Target, a FidL-like membrane protein from Pantoea: MMHKRVWLLGITFFIALAPWIVERVYTLSVISYPYHCESRFGFKYISATGEAAVASEGSMQLTYYQSGNGVGTYVGHLFHLDGQGKVLKKQSIHRAMEFSYQLLPGMLKSTTLTSSRIQGDEISDADAEKYVYPGFKVGHTSFGMIVKINRGGYAAGSSQFPRAMCSTLDK

Starting binder, a nanobody: QVQLVESGGGLVQAEGSLRLSCLVSGDVSFNGLLGWYRQAPGKQREFVARIFSNGNTDYADSVRGRFTISKDNSKKTLYLQMGSLQPEDTAVYYCRLFSDGFYWGQGTQVTVSS

A model of the two together, with the target as the first chain:
């Protein structure tokens, strides 16, 4: 009698935890490190009067290491526009960062460890943080979602739209 | 001018030890991702070990448990302690820095005789 009740409680407890355990093992098992991601994105910031705008466009290359560390490189351009959309100024963007990350249930938490300019970068740190990517500020913490896609790849990004398509790159 | 200069290579018998050093000099941040790579004759350059700005380390499976990566921030120097050396470890060893750019050293030869 007592053995059967202890067994049933143990089995019920294990069954209640199984979905979480299976998800964790599956997620860890299918990630091949280093894991490479590419995200092409940009933003447009329009002045309150509509008479000026600042836009960024470029590509982020990210590498995730098994240690819980990652690196990123952004290459792109910053455009200063008038109210008619004419390009008044074009600046090159070449930025590098190192970050730490944690995989949480359904979520990726990242914290920027280092952030620097690469040769050829023409923008200020303030412009990079404001118009390109807030994660160029050291100590910045962001949360993303991880969405499984077909063919064993993953997408990571904000709740509004995916920022990165991630897979093991064959290179 | 940024320079990464490896030293400590040479000829050593199997089961021996060597310590490689990489001095980073010039107008560059040492606060970044540092690593060791190697290239054997006729082979592609391969990863050996890396150390992150927060001190976390990562090793190739072929060297895990035998090699130890470390750094001295005050001396701007990266180290690779290589133990239990085998003939398969024979290669040119390169240090690499990723911080405000991507930088490679010129390499140091390590030769392990049987």
């Amino acid at each position: 009698m007592m053995h059967k009740r202890v067994w049933l409680l143990g089995i019920t407890f294990f069954i209640a935890l199984a979905p979480w355990i299976v998800e964790r093992v599956y997620t860890l098992s299918v990630i091949s490190y280093p894991y490479h991601c590419e995200s092409r994105f940009g933003f447009k910031y329009i002045s309150a009067t509509g008479e000026a705008a600042v836009a960024s466009e470029g590509s982020m290359q990210l590498t995730y290491y098994q240690s819980g560390n990652g690196v990123g490189t952004y290459v792109g351009h910053l455009f200063h526009l008038d109210g008619q959309g004419k390009v008044l100024k074009k600046q090159s963007i070449h930025r590098a960062m190192e970050f730490s990350y944690q995989l949480l249930p359904g979520m990726l938490k990242s914290t920027t460890l280092t952030s620097s300019r690469i040769q050829g970068d023409e923008i200020s740190d303030a412009d990079a943080e404001k118009y390109v990517y807030p994660g160029f500020k050291v100590g910045h913490t962001s949360f993303g979602m991880i969405v499984k896609i077909n063919r064993g790849g993953y997408a990571a990004g904000s709740s509004q739209f995916p920022r990165a398509m991630c897979s093991t790159l064959d290179k | 001018q940024v320079q990464l200069v490896e030293s400590g290579g040479g000829l050593v018998q199997a089961e021996g030890s060597l310590r490689l050093s990489c001095l980073v000099s010039g107008d560059v941040s040492f606060n970044g991702l540092l690593g060791w790579y190697r290239q054997a004759p006729g082979k592609q350059r391969e990863f050996v070990a890396r150390i992150f700005s927060n001190g976390n380390t990562d090793y190739a499976d072929s060297v895990r448990g035998r090699f130890t990566i470390s750094k001295d921030n005050s001396k701007k120097t990266l180290y690779l302690q290589m133990g239990s050396l085998q003939p398969e470890d024979t290669a040119v060893y390169y240090c690499r820095l990723f911080s405000d750019g991507f930088y490679w050293g010129q390499g140091t030869q390590v030769t392990v005789s049987s």

The site spans target strand residues Y65, N69, V71, T73, A96, E98, L113, T114, S116 and R117, and loop residues P34, Q66, S67, I118 and Q119. The starting nanobody meets it mainly through CDR2 and CDR3. Numbering is sequential along each chain, with no antibody scheme applied. Every structure and change in binding here is computed, and none is measured. Each round mutates the incumbent, the best design so far.

In the binder's CDR2, N56 hydrogen-bonds to the target's N69 and the backbone of S67. If the N56→S variant were made, would it lose grip on the target?

Result: Yes, its predicted grip loosens sharply, and no reliable bound arrangement emerges. Serine is shorter and probably cannot span the partners that the asparagine amide reaches. The starting design stays.

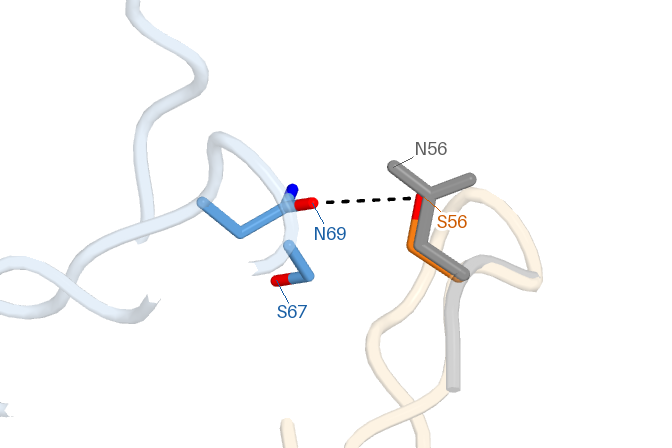
N56→S beside target S67 and N69, with the old side chain gray, the new one orange and target residues blue. Only one of the repeated predictions is pictured each time, with dashes for its possible hydrogen bonds; some don't hold up in repeat predictions, and the text doesn't count them.

The binder's R50, also in CDR2, rests against the target's Y65. R50→I: keep or toss, binding-wise?

Result: Keep; predicted binding improves, and this becomes the incumbent. I50 still packs against Y65. Binder F47 now meets target P34 and Y65, and binder L33 meets target E98, while binder F52 loses E98 and N54 loses target N69 and L113. A compact, uncharged side chain may let the surrounding binder surface settle around the tyrosine.

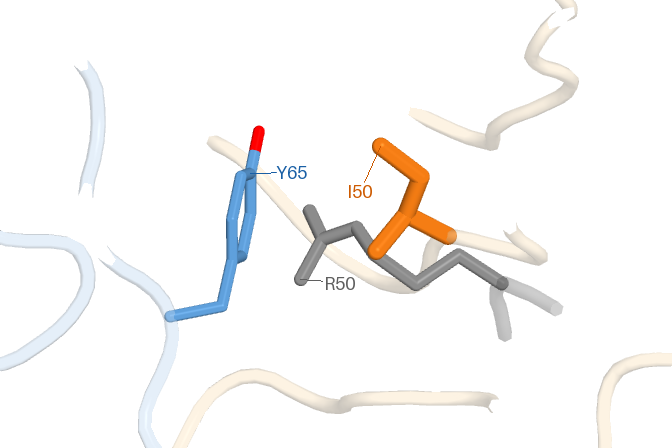
R50→I beside target Y65.

In the incumbent's CDR3, Y103 hydrogen-bonds to the target's Q119. What's the binding verdict on Y103→N?

Result: Unfavorable: weaker predicted binding. N103 makes no lasting contact, binder F98 leaves target I118, and binder D100 loses its backbone hydrogen bond with Q119. Asparagine can form hydrogen bonds but probably lacks the reach needed here.

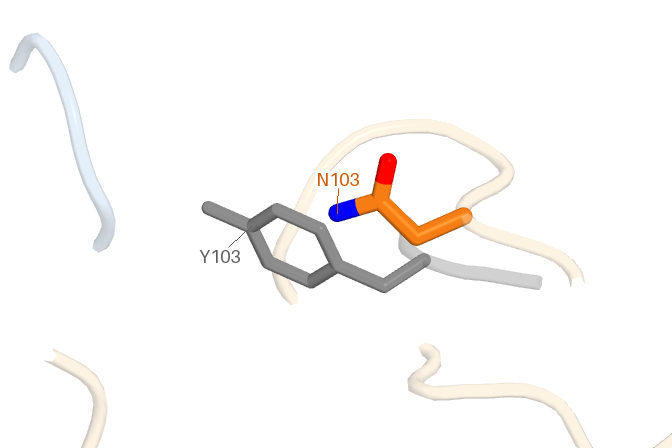
Y103→N, with the old binder overlaid on the new pose and no target residue near enough to draw.

The binder's F52, in CDR2, lies against target Y65 and N69. Consider F52→L. Does it raise, lower, or preserve binding?

Result: It greatly lowers predicted binding, leaving the placement of the binder uncertain. Leucine is hydrophobic too, so the ring's flat shape may be what matters.

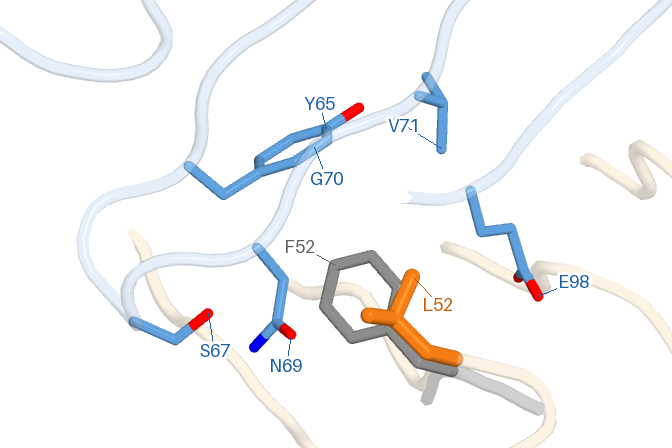
F52→L among target Y65, S67, N69, G70, V71 and E98.

The binder's D58, in CDR2, nestles against target Y65, Q66 and S67, hydrogen-bonding to the backbone of Q66 and S67 and to the S67 side chain. Would a D58→E variant lose grip?

Result: Yes, its modelled grip is far looser, with no dependable pose. The charge is unchanged, so the extra carbon probably moves the carboxylate out of register with the target loop.

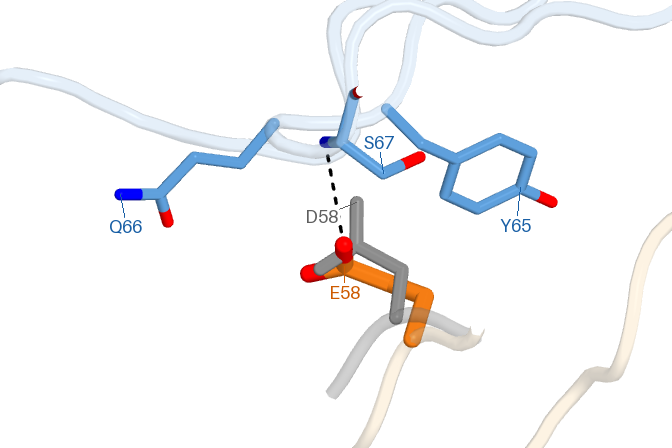
D58→E beside target Y65, Q66 and S67.

Back in CDR3, binder Y103 has its hydrogen bond to target Q119. Y103→G: keep or toss?

Result: Toss; predicted binding worsens. G103 has no stable hold on the target. Binder F52 picks up target G70, but binder F98 loses target T73, A96 and I118. Since asparagine also disturbs F98, the tyrosine may help hold CDR3 in shape.

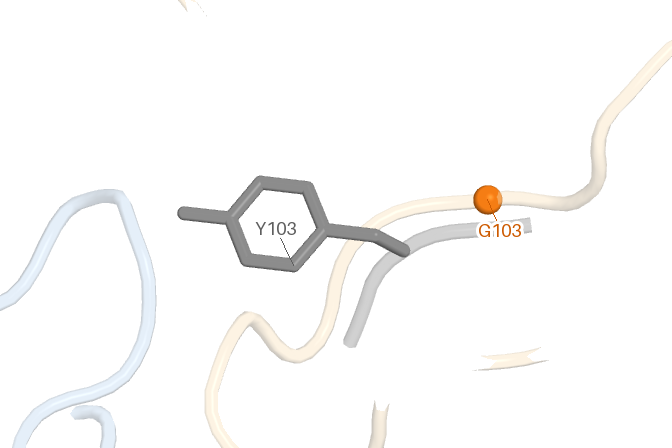
Y103→G, with the old binder overlaid on the new pose and no target residue within drawing range.

The binder's F98, in CDR3, covers target V71, T73, A96 and I118. What's the verdict on F98→G?

Result: Very unfavorable: much weaker predicted binding. G98 keeps no consistent contact. Removing the ring likely leaves this largely nonpolar patch uncovered, and glycine may also make the loop floppier.

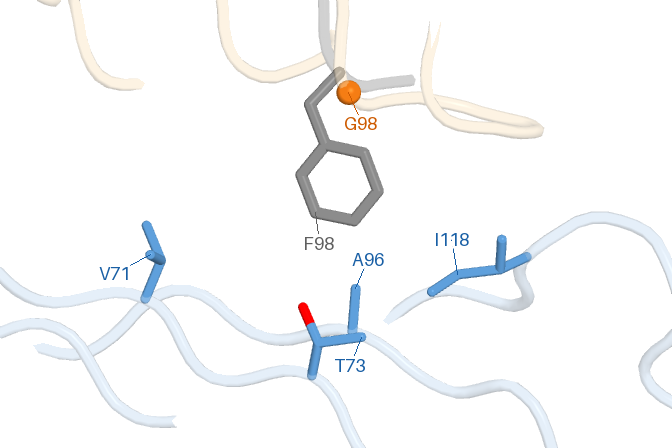
F98→G beside target V71, T73, A96 and I118.

Binder D58 touches target Y65 and hydrogen-bonds to the Q66–S67 loop. Does D58→H raise, lower, or preserve binding?

Result: It lowers predicted binding steeply, and the complex cannot be modelled with confidence. Histidine is bulkier and lacks the negative charge. Taken with the glutamate result, this suggests the loop needs both the short reach and the acceptor oxygens of aspartate.

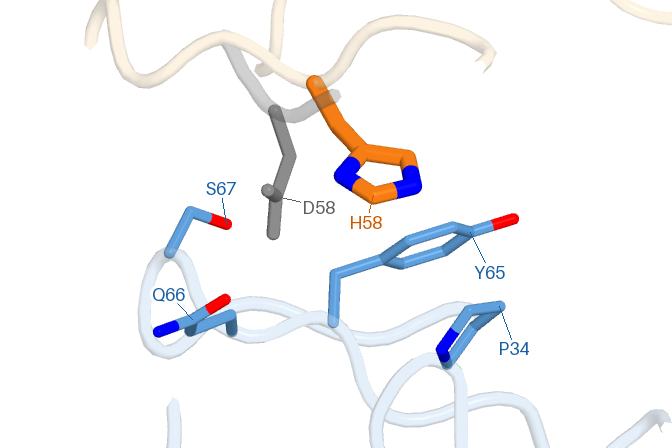
D58→H beside target P34, Y65, Q66 and S67.

Binder F52 presses on target Y65 and N69. If F52→V were made, would the binder lose grip?

Result: Yes, the predicted loss is large, and no trustworthy pose is found. Valine is smaller even than leucine and probably cannot fill the ring's space.

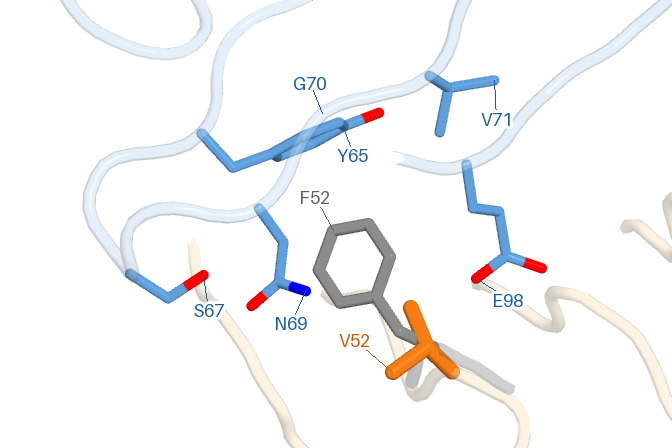
F52→V, overlaid on the earlier design's pose, among target Y65, S67, N69, G70, V71 and E98.

The incumbent's I50 sits against target Y65. I50→F: keep or toss?

Result: Toss; predicted binding worsens greatly, and the binder finds no convincing position. Aromatic rings often pair well, but a rigid phenyl group may crowd a spot that accepts isoleucine or flexible arginine.

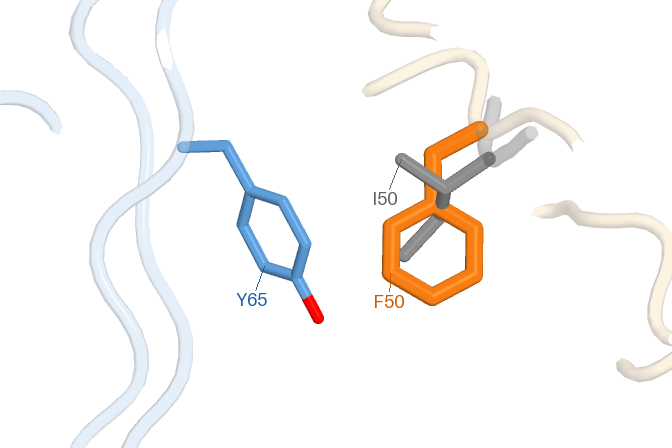
I50→F beside target Y65.

In the binder's CDR1, L33 touches target V71 and E98. What's the binding verdict on L33→H?

Result: Favorable: stronger predicted binding. The mutation joins R50→I in the new incumbent. H33 touches the same residues, so the contacts alone do not explain the gain. A flat, polar ring may suit the boundary between a nonpolar valine and a charged glutamate.

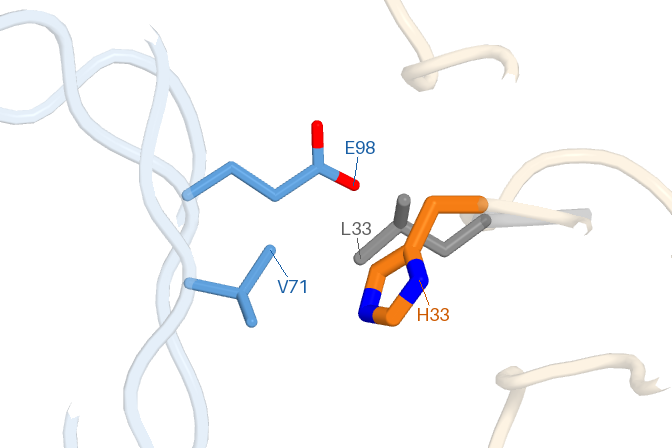
L33→H beside target V71 and E98.

Binder H33 now lies against target V71 and E98. Consider H33→M. Does it raise, lower, or preserve binding?

Result: It lowers predicted binding by a wide margin. M33 keeps both partners, and binder F102 even gains target I118, so the contacts offer no explanation. Methionine, like leucine, may be a poorer neighbor for the glutamate than histidine is.

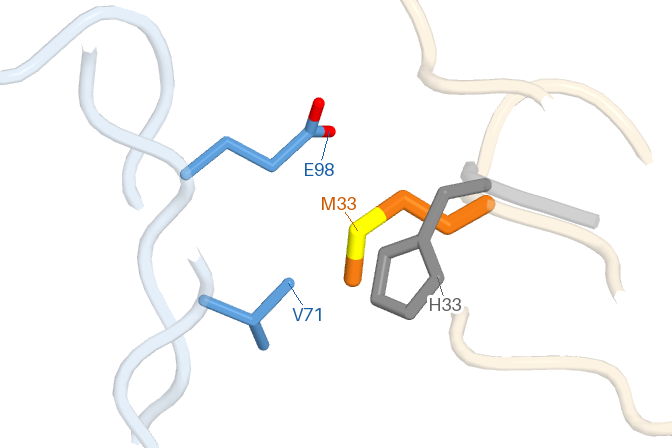
H33→M beside target V71 and E98.

Binder I50 packs against target Y65. Would an I50→L variant lose grip?

Result: Yes, its computed grip loosens drastically, and its docking becomes uncertain. Leucine has the same atoms as isoleucine but branches farther from the backbone. Shape, more than hydrophobicity alone, seems to decide this position.

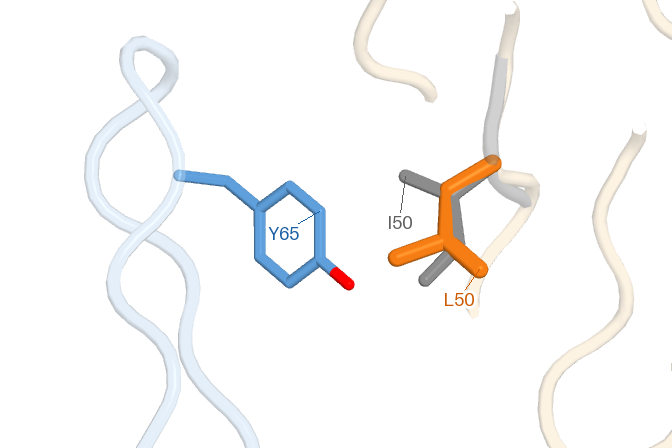
I50→L, overlaid on the earlier design's pose, beside target Y65.

In the current incumbent, F52 contacts target Y65, N69 and V71. F52→W: keep or toss?

Result: Toss; predicted binding is far worse. W52 keeps those partners, adds target G70 and E98, and hydrogen-bonds to target S67. Binder H33 gains a hydrogen bond to E98, and binder N56 gains packing and a hydrogen bond at S67. However, H33 loses V71, and binder F47 and D58 lose their packing on target P34 and Q66, respectively. The larger ring may push its neighbors out of place, so added contacts need not mean a better fit.

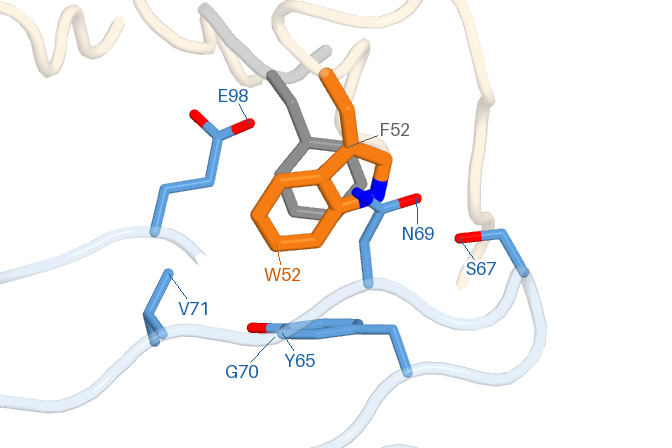
F52→W among target Y65, S67, N69, G70, V71 and E98.

With binder F52 still set against target Y65, N69 and V71, what's the verdict on F52→M?

Result: Strongly unfavorable: much weaker predicted binding, without a credible bound structure. Methionine is close in bulk, but its flexible chain probably cannot stand in for a rigid ring.

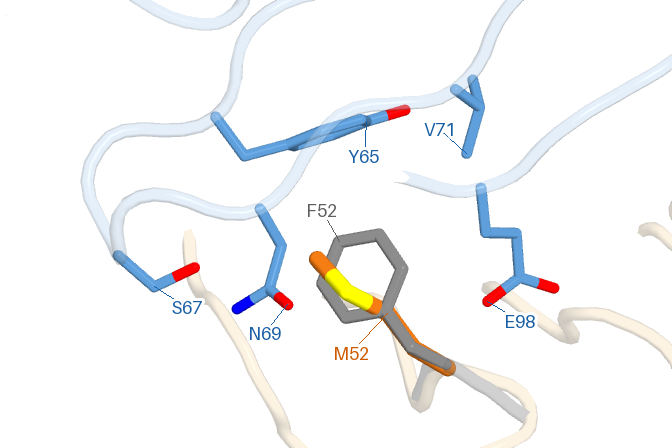
F52→M, overlaid on the earlier design's pose, among target Y65, S67, N69, V71 and E98.

The binder's S99, in CDR3, only grazes target R117. Does S99→D raise, lower, or preserve binding?

Result: It lowers predicted binding severely. No salt bridge to R117 appears, and D99 instead hydrogen-bonds to target Y65, in another part of the site. That suggests the binder has shifted, perhaps because a carboxylate is hard to accommodate in the original arrangement.

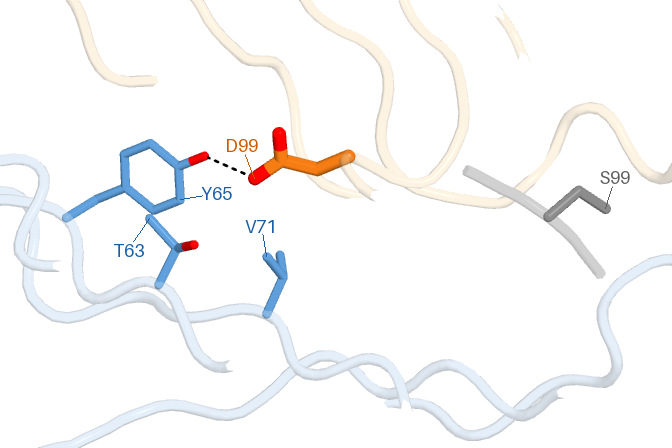
S99→D, with the old binder overlaid on the new pose, near target T63, Y65 and V71.

Binder F52 leans on target Y65, N69 and V71. If F52→E were made, would the binder lose grip?

Result: Yes, its predicted grip is much looser, and no pose can be relied on. Glutamate gives up the ring and probably places a negative charge in a sheltered spot near the target's own E98.

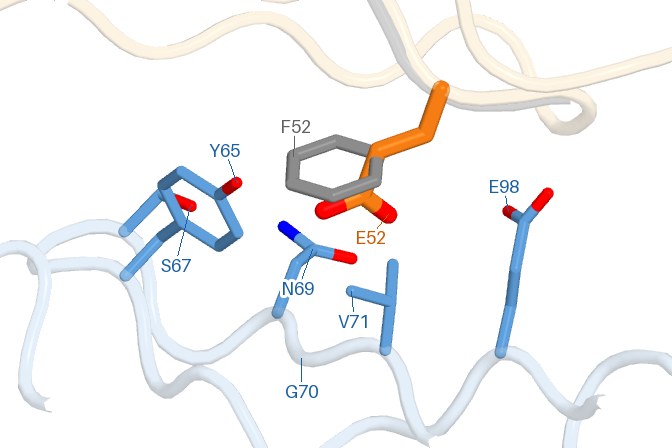
F52→E, overlaid on the earlier design's pose, among target Y65, S67, N69, G70, V71 and E98.

The best design overall carries L33→H/R50→I. It is predicted to bind far better than the start, and its interface is modelled with confidence.

Final binder: QVQLVESGGGLVQAEGSLRLSCLVSGDVSFNGHLGWYRQAPGKQREFVAIIFSNGNTDYADSVRGRFTISKDNSKKTLYLQMGSLQPEDTAVYYCRLFSDGFYWGQGTQVTVSS

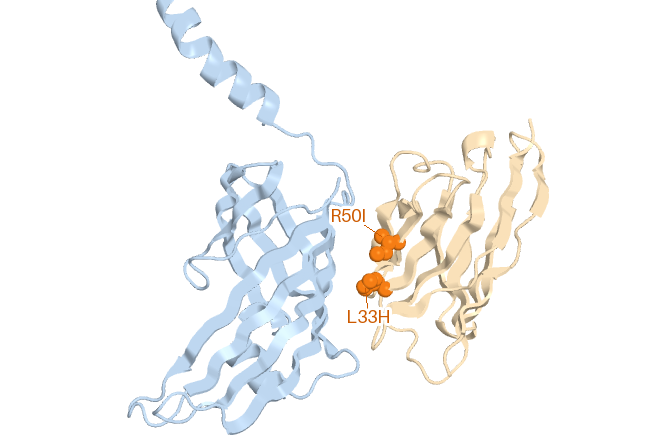
The whole final complex, with the target pale blue, the binder pale orange and the side chains of L33→H/R50→I as orange spheres.

What does this target want from a binder? The predictions favor a closely fitted nonpolar cluster around target Y65, made of binder F47, I50 and F52. Isoleucine does best among the residues tried at 50, and phenylalanine at 52. Where target V71 meets E98, they favor histidine at binder position 33 over leucine or methionine.

Alongside that cluster, they favor precisely sized polar groups: binder D58 for the target's Q66–S67 loop and binder N56 for target N69. Binder S53 and R64 also hydrogen-bond to target E98 and Q66, respectively, though neither is tested. In CDR3, the predictions favor keeping F98 over target A96 and I118, a small neutral serine at 99, and tyrosine at 103, possibly as loop support. Binder D100 at target Q119 and F102 at target T73 complete that side, also untested.

The predictions argue against stripping the CDR3 rings, putting an acid at 52 or 99, and enlarging the side chain at 50, 52 or 58 with a bigger ring or longer reach. Even conservative swaps, such as I50→L, D58→E and F52→W, carry a large predicted cost on this surface.